Improving a minibinder for FliT

The target is the flagellar protein FliT from an unclassified Methylobacterium, or possibly one domain of it.

Target sequence: MAGLAQLEEQAVERLTLRLVEDAYYDLAAVVQAAKPQAAAALLAVMEQRVTDVLTLLCRTRSEGERSEVIALAVGERIAEIMDQAHGRPSHVRAA

Starting binder sequence: MSKKEKIANLENFEDDYNEIAKELKKIFKQLIEDVIDYFKDDDDFDEDEIDEFEDLLEKAFDKFLEKIDKDYEEEYEELKKKFFS

Predicted starting complex, target first:
């Protein structure tokens, strides 16, 4: 069982990713509705900026093997959020 | 775990959340400004279209701000429940 500090860290991580998912999805939907012909280029720029900032935040708040494990988990969740926002197939299915 | 350690970890959660929420607000505000600037530089949009776009982005940001408070309350109560049963 995780200790109190680990539960706190997991709660912070979970909350952060939920907030990013909801905010990014809403912004991506507005961009897609407003300029469908250019949406792919704008969403690619938005995706890169959000991904870079979140990856940096995760790395600077953690150290060692735990930082690497957290960064991989965050990276996987970010990829799911971006795939959903861009209308790409989910990659959580096996094979 | 002592009551003192449990209270300290809940205070850490509040502190960590406040820092993260502040940074997320900055990031999404800057992202919105950059997207608006991109549309203003694009000759395909007129002022009325840009005004409508800005309004939609402001509404999306307002939803984000409401979610920040609501999700915090849910996570705080769940964490408190785990700490104090």
């Amino acid at each position: 069982m995780a200790g109190l500090a680990q539960l706190e860290e997991q709660a912070v991580e979970r909350l952060t990713l939920r907030l990013v998912e909801d905010a990014y999805y809403d912004l991506a939907a507005v961009v897609q509705a407003a300029k469908p012909q250019a949406a792919a280029a704008l969403l690619a720029v938005m995706e890169q900026r959000v991904t870079d900032v979140l990856t940096l935040l995760c790395r600077t708040r953690s150290e060692g093997e735990r930082s690497e494990v957290i960064a991989l988990a965050v990276g996987e969740r970010i990829a799911e959020i971006m795939d959903q926002a861009h209308g790409r197939p989910s990659h959580v299915r096996a094979a | 775990m002592s009551k003192k350690e449990k209270i300290a970890n809940l205070e850490n959660f509040e502190d960590d959340y406040n820092e993260i929420a502040k940074e997320l607000k900055k990031i999404f505000k800057q992202l919105i400004e950059d997207v608006i600037d991109y549309f203003k530089d694009d000759d395909d949009f007129d002022e009325d279209e840009i005004d409508e776009f800005e309004d939609l982005l402001e509404k999306a940001f307002d939803k984000f701000l409401e979610k920040i408070d609501k999700d915090y309350e849910e996570e705080y109560e769940e964490l408190k429940k785990k700490f104090f049963s």

All structures and changes in binding described here are computed predictions, and none has been measured.

Before the binder mutations F13M and E74R go on an order sheet, do they hurt binding? Yes, predicted binding suffers badly. Phe13, in the binder's first helix, rests against the target's Glu8, Ala11 and Val12, while Glu74, in the second, only grazes the target's Arg18. The mutant cannot be placed reliably on the target, so its contacts are unknown. Losing the aromatic ring may matter, but this step cannot separate the two mutations. The starting binder remains the working design, the one each step builds on.

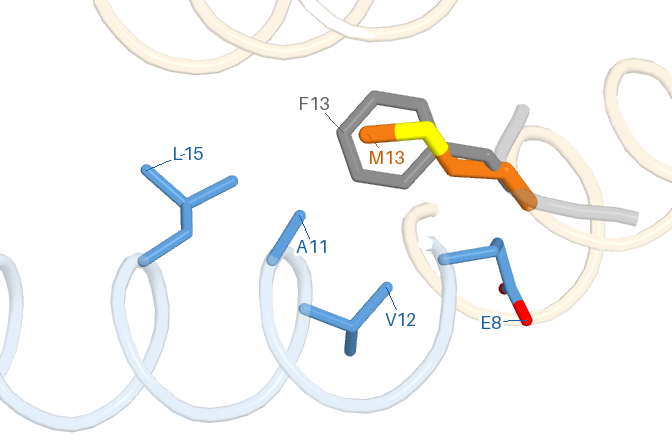
F13M is shown with the target's Glu8, Ala11, Val12 and Leu15, with the old side chain gray, the new one orange and target residues blue, as in all the close-ups. The close-ups each come from a single predicted structure, whose polar contacts are dashed; the text goes by what most predictions agree on, which may be fewer bonds.

How would you classify binding after N9R and L79I: increased, decreased or unchanged? Decreased, according to the prediction. In the binder's first helix, Arg9 gives up asparagine's contact with the target's Leu4, reaches Ala5 and forms a salt bridge with Glu8. In the second, Leu79 lay against the target's Leu7, Glu8 and Ala11, whereas Ile79 only brushes Ala11. The new charge pair apparently does not make up for the lost packing.

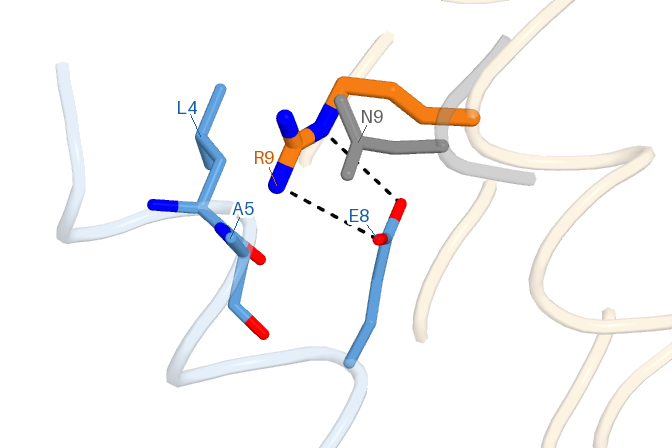
N9R is shown with the target's Leu4, Ala5 and Glu8.

Are D34H and L57I likely to strengthen binding? No, they are predicted to weaken it. The binder's Asp34 forms a salt bridge with the target's Arg49, which the mostly uncharged histidine hardly contacts. Ile57, in the binder's second helix, keeps the target's Val30 and adds its Leu27, but the binder's Ile32 loses that same leucine. The broken salt bridge is a plausible cost, though it is not tested alone.

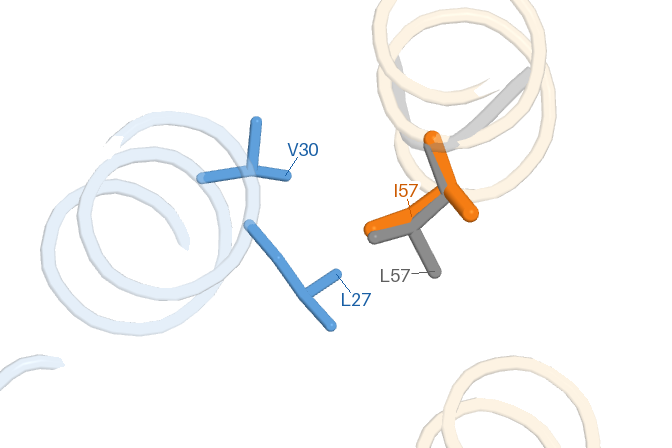
L57I is shown with the target's Leu27 and Val30.

Where does the variant with E5R and E19D stand relative to the working design? Behind it in predicted binding. Binder position 5 only skims the target's Leu4 with either side chain. Asp19 gains a salt bridge with the target's Arg61, where Glu19 had no lasting contact. These contacts do not explain the decline, although aspartate generally suits a helix less well than glutamate.

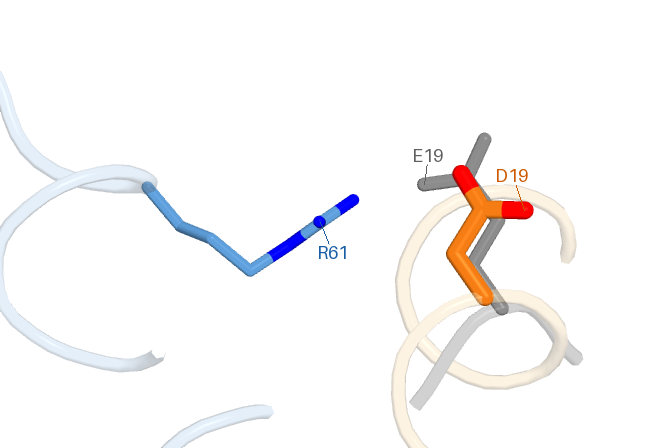
E19D is shown with the target's Arg61.

Do L24V, F45E and L79V bring about stronger binding? No, predicted binding weakens sharply, and no dependable complex emerges. The binder's Leu24 met the target's Leu19 and Val20, its loop residue Phe45 met Lys35, and its Leu79 met Leu7, Glu8 and Ala11. Valine is shorter than leucine and glutamate is charged, so together the mutations probably remove too much nonpolar surface.

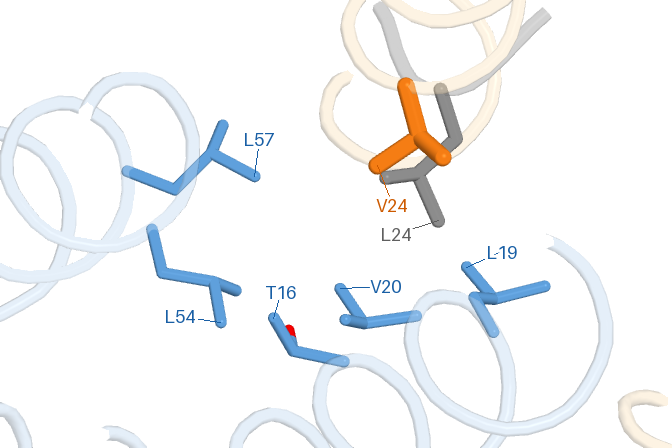
L24V is shown with the target's Thr16, Leu19, Val20, Leu54 and Leu57.

Does I27L reduce binding? No, it greatly increases predicted binding. Ile27, midway along the binder's first helix, touches only the target's Val53. Leucine keeps that contact and also reaches Arg49 and Val50. The two side chains are the same size, but leucine branches farther from the backbone, which seems to fit this patch better. This single mutation is carried into the working design.

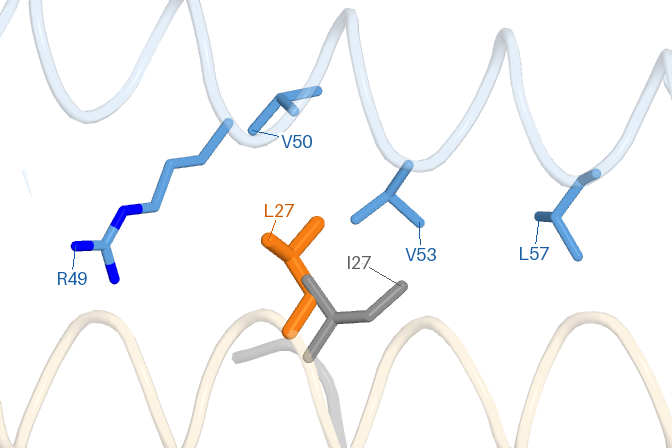
I27L is shown with the target's Arg49, Val50, Val53 and Leu57.

Would E5M, L57M and K67I hurt binding? Yes, the predicted loss is severe, and the binder's placement becomes uncertain. Its Glu5 was marginal to the interface, and its Leu57 touched the target's Val30. Its Lys67, in the second helix, lay along the target's Leu19 and Asp22 and formed a salt bridge with the latter. Isoleucine cannot supply that charge, which is one possible cause.

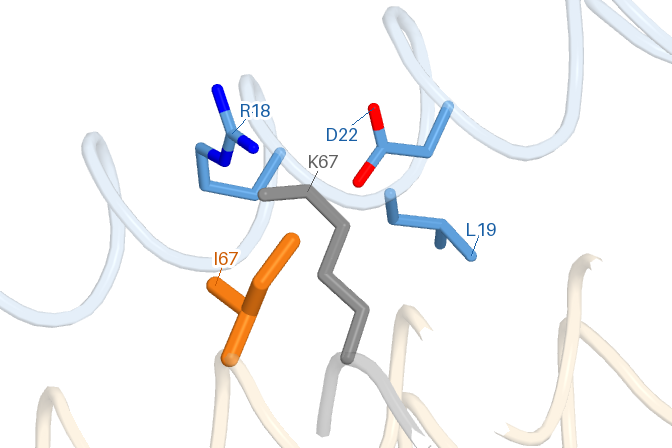
K67I is shown with the target's Arg18, Leu19 and Asp22.

Is binding increased, decreased or unchanged by N9T and L31M? It is predicted to decrease. The binder's Thr9 keeps the target's Leu4 and adds Glu8. Met31, in the same helix, keeps leucine's contacts with the target's Leu27, Met46 and Arg49 and adds Val50. Elsewhere, however, the binder's Phe28 loses the target's Val20, and Phe39 and Phe45 lose its Ala34. Local gains may come at the expense of the wider fit.

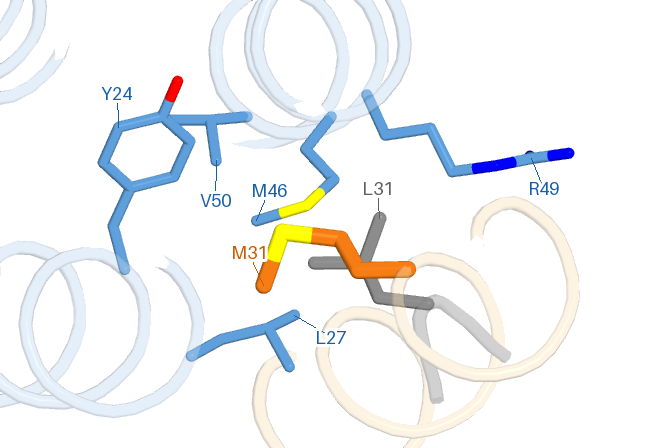
L31M is shown with the target's Tyr24, Leu27, Met46, Arg49 and Val50.

Are N12D and D16H likely to strengthen binding? No, the prediction is about neutral. Binder position 12 stays at the fringe of the target's Glu8. The binder's Asp16 sat near the like charge of Glu8 but formed a salt bridge with the target's Arg61. His16 hydrogen-bonds to both and leans on Val12 and Arg61. Relieving a repulsion while giving up an attraction may be an even trade, and neither mutation is kept.

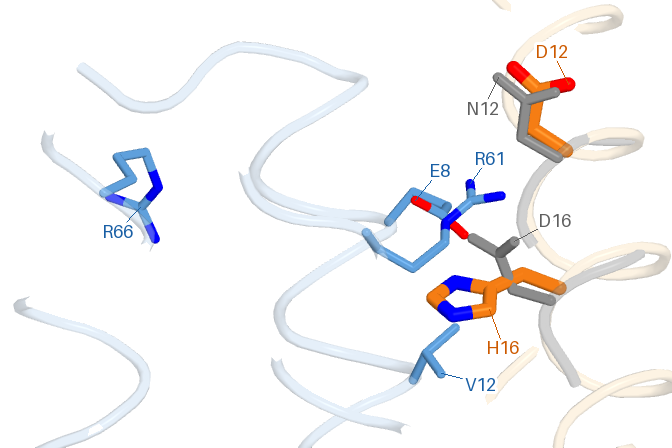
D16H and N12D are shown with the target's Glu8, Val12, Arg61 and Arg66.

Where do Y38W, F39Y and F45Y leave the binder relative to the working design? Ahead of it in predicted binding. Near the end of the binder's first helix, Tyr38 touched only the target's Leu42. The larger Trp38 spreads across Val31, Ala34, Lys35, Ala38 and Leu42. Tyr39 trades the target's Val31 for Lys35 while keeping Ala34, and both new residues make backbone hydrogen bonds with Lys35. In the binder's loop, Tyr45 loses steady contact. The broad tryptophan ring is an appealing explanation, but the credit belongs to the set, and all three join the working design.

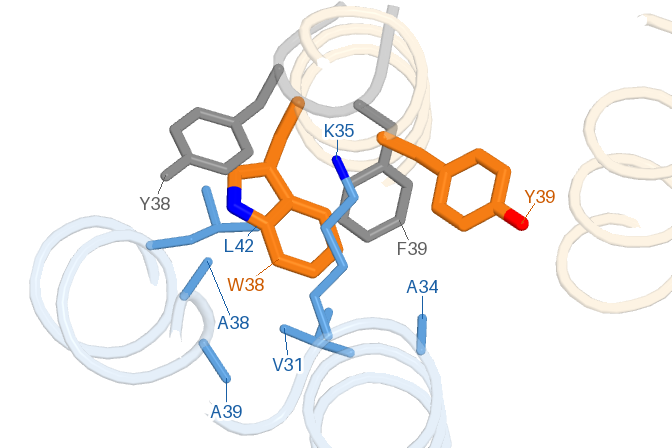
Y38W and F39Y are shown with the target's Val31, Ala34, Lys35, Ala38, Ala39 and Leu42.

Do F13Y and L79F give stronger binding? No, much weaker binding is predicted. The binder's Phe13 covered the target's Glu8, Ala11, Val12 and Leu15, but Tyr13 keeps only Val12 and a backbone hydrogen bond with Glu8. Phe79 loses the hold that leucine had on the target's Leu7, Glu8 and Ala11. Both side chains grow yet touch less, suggesting a poor fit for extra bulk here.

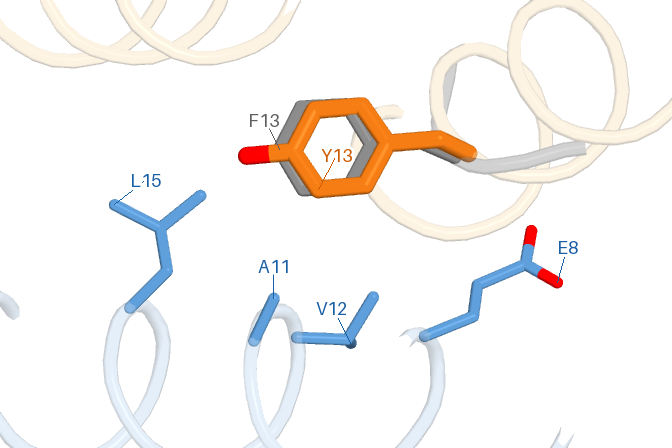
F13Y is shown with the target's Glu8, Ala11, Val12 and Leu15.

Does D16H alone reduce binding? No, predicted binding holds about level. His16 again replaces the repulsion from the target's Glu8 with hydrogen bonds to Glu8 and Arg61, and touches Val12. Meanwhile the binder's Phe13 loses its backbone hydrogen bond with Glu8, and its Glu75 loses a salt bridge with the target's Arg18. Gains and losses seem to cancel, and the working design stays as it is.

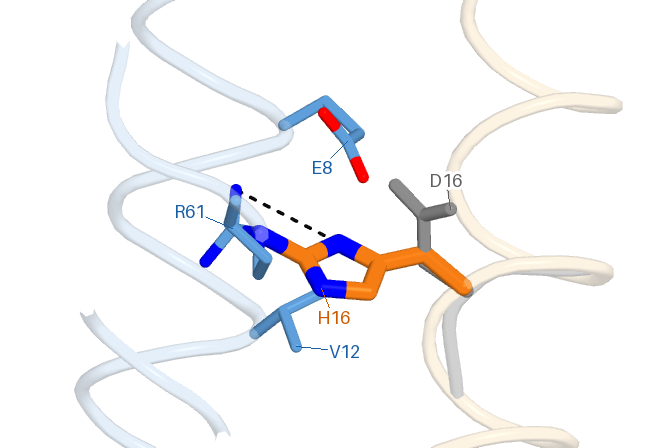
D16H is shown with the target's Glu8, Val12 and Arg61.

Before ordering D16H together with A60L, should we expect binding to suffer? No, the pair is predicted to help. The binder's His16 hydrogen-bonds to the target's Glu8 and rests on Glu8 and Val12. Ala60, in the binder's second helix, had no stable contact, whereas Leu60 reaches the target's Asp26 and Val30. Since D16H alone was neutral, the gain probably comes from leucine filling an empty space, though it may depend on the histidine. Both mutations enter the working design.

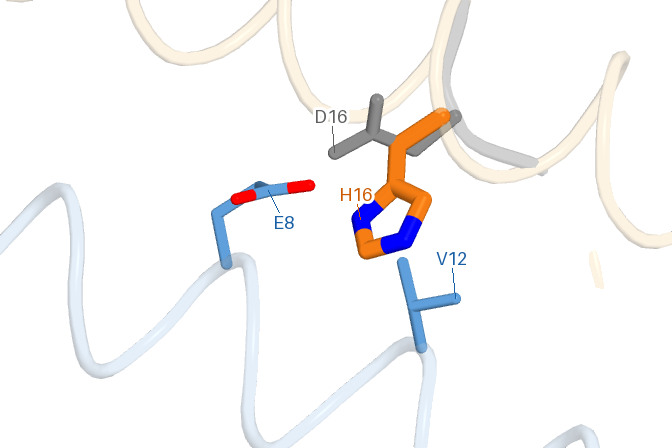
D16H is shown with the target's Glu8 and Val12.

How would you classify the effect of L27N, L31F and L60Y? As a large predicted decrease, with no trustworthy arrangement of the complex. The binder's Leu27 met the target's Arg49, Val50 and Val53, its Leu31 met the target's Leu27 and Met46, and its Leu60 met Asp26 and Val30. Asparagine brings a polar group to a largely greasy patch, and the two rings may crowd spaces that suited leucine.

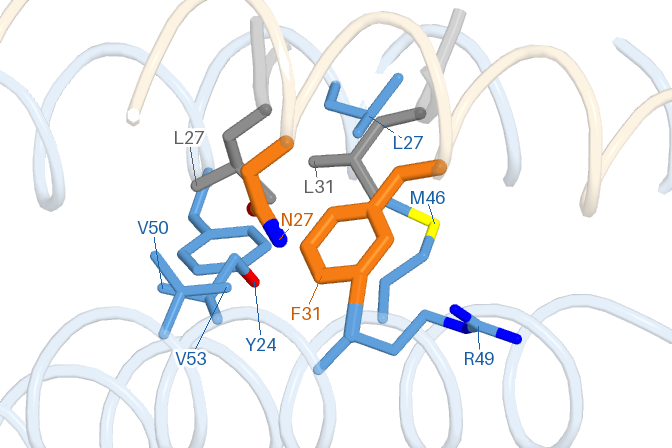
L31F and L27N are shown with the target's Tyr24, Leu27, Met46, Arg49, Val50 and Val53.

Are N9A, H16F and W38Y likely to strengthen binding? No, they are expected to weaken it greatly. The binder's Ala9 loses asparagine's contact with the target's Leu4 and its hydrogen bond to the Ala5 backbone. Phe16 touches the target's Val12 and Arg61 but cannot hydrogen-bond to Glu8 as histidine did. Tyr38 keeps the target's Ala38 and Leu42 and bonds to the Ala38 backbone, yet gives up Val31, Ala34 and Lys35. Both ends of the binder's first helix thus appear to loosen.

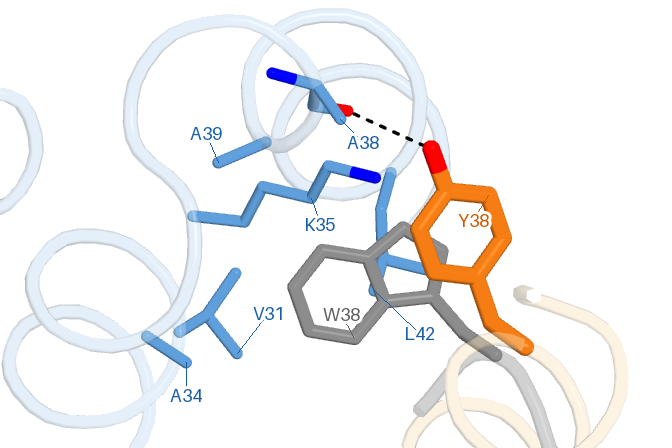
W38Y is shown with the target's Val31, Ala34, Lys35, Ala38, Ala39 and Leu42.

Where does the variant with F64I and F83N stand? Behind the working design, by prediction. In the binder's second helix, Phe64 spans the target's Leu19 and Ala23, while the smaller Ile64 reaches only Ala23. Near that helix's end, Phe83 rests on the target's Leu4, which polar Asn83 scarcely meets. Reduced cover of these nonpolar residues probably accounts for the loss.

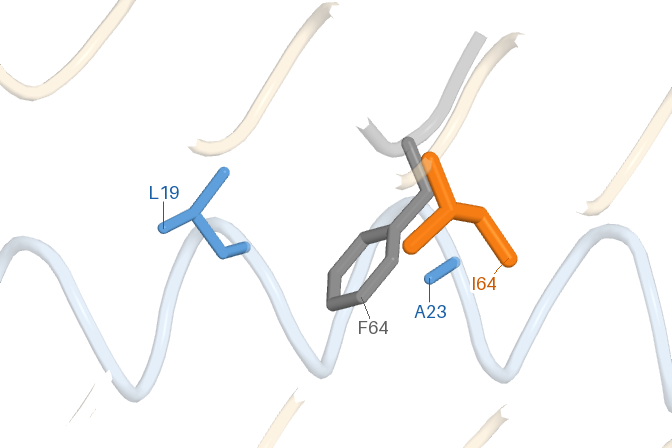
F64I is shown with the target's Leu19 and Ala23.

Do F13Y, D34A and W38E bring about stronger binding? No, predicted binding falls steeply. The binder's Tyr13 keeps the target's Glu8 and Val12 but loses Leu15, and Ala34 in the binder cannot form the salt bridge with the target's Arg49. Glu38 touches only the target's Leu42 and Val45, placing a charge against nonpolar side chains and leaving most of tryptophan's patch. Any of these could contribute.

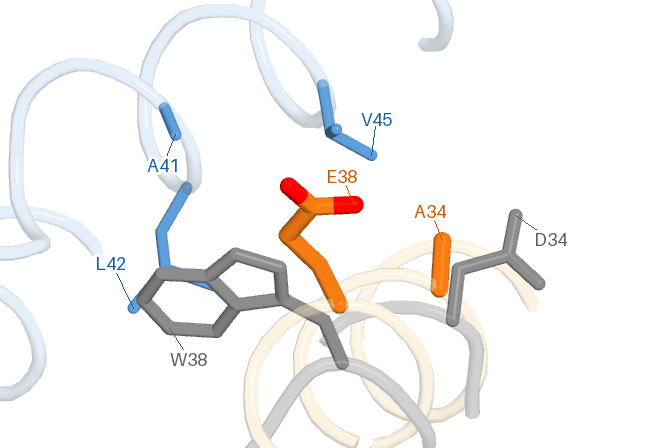
W38E and D34A are shown with the target's Ala41, Leu42 and Val45, with the old binder laid onto the new pose.

Does F13K reduce binding? Yes, it greatly reduces predicted binding. The binder's Lys13 forms a salt bridge with the target's Glu8 but abandons Val12 and Leu15. Nearby, the binder's His16 and Asn9 lose their hydrogen bonds to the target. As this mutation comes alone, it shows clearly that the predictions prefer phenylalanine here, probably because an exposed charge pair is worth less than buried nonpolar surface.

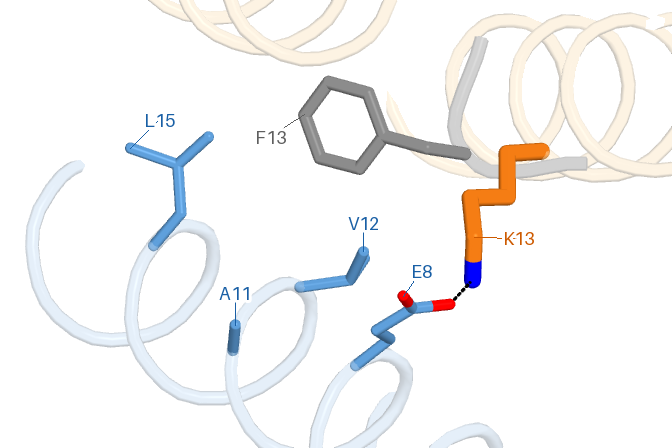
F13K is shown with the target's Glu8, Ala11, Val12 and Leu15.

If L27Y and Y39F went on the order sheet, would they hurt binding? Yes, predicted binding suffers heavily. The binder's Tyr27 keeps the target's Val53 and reaches its Leu56 but leaves Arg49 and Val50, as though the ring cannot sit where leucine did. The binder's Phe39 touches the target's Lys35 but loses Ala34 and the backbone hydrogen bond with Lys35. The share due to each mutation is unknown.

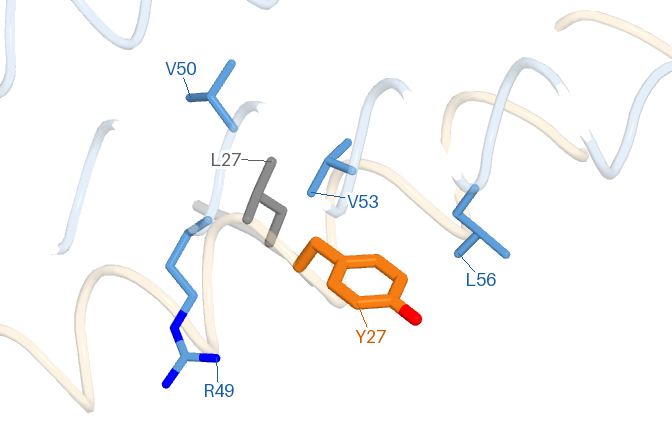
L27Y is shown with the target's Arg49, Val50, Val53 and Leu56.

The best design overall carries D16H, I27L, Y38W, F39Y, F45Y and A60L. It is predicted to bind far better than the starting binder, and its interface is modelled with confidence.

Final binder sequence: MSKKEKIANLENFEDHYNEIAKELKKLFKQLIEDVIDWYKDDDDYDEDEIDEFEDLLEKLFDKFLEKIDKDYEEEYEELKKKFFS

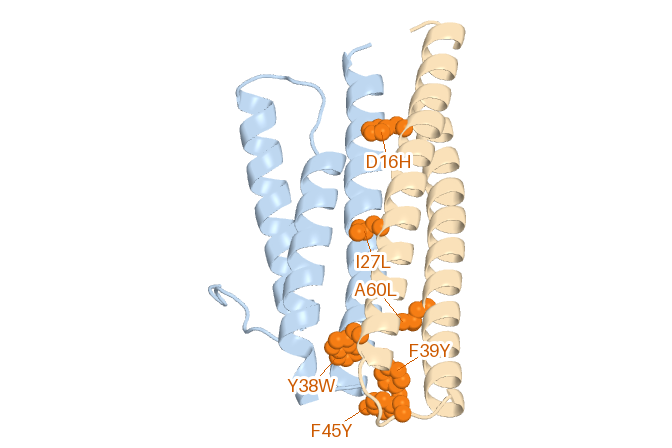
The whole final complex is shown with the target in pale blue, the binder in pale orange and the side chains that differ from the start as orange spheres.

For this target, the predictions favor a long run of well-fitted nonpolar side chains on both binder helices. The clearest evidence is for leucine at binder position 27, against the target's Arg49, Val50 and Val53, and phenylalanine at 13, against Glu8, Val12 and Leu15. Leucine at 60, reaching the target's Asp26 and Val30, is favored in the presence of His16, which is neutral alone. Tryptophan at 38, spanning the target's Val31 to Leu42, is favored as part of a set with Tyr39 and Tyr45.

With less certainty, since they change only in combinations, the predictions favor keeping the binder's leucines at 24, 31 and 79 and its phenylalanines at 64 and 83, along with Asp34 opposite the target's Arg49. They argue against trading nonpolar cover for a salt bridge, putting polar or charged groups at 13, 27 or 38, and forcing rings into spaces that leucine already fills. Extra size is favored only where it appears to have room.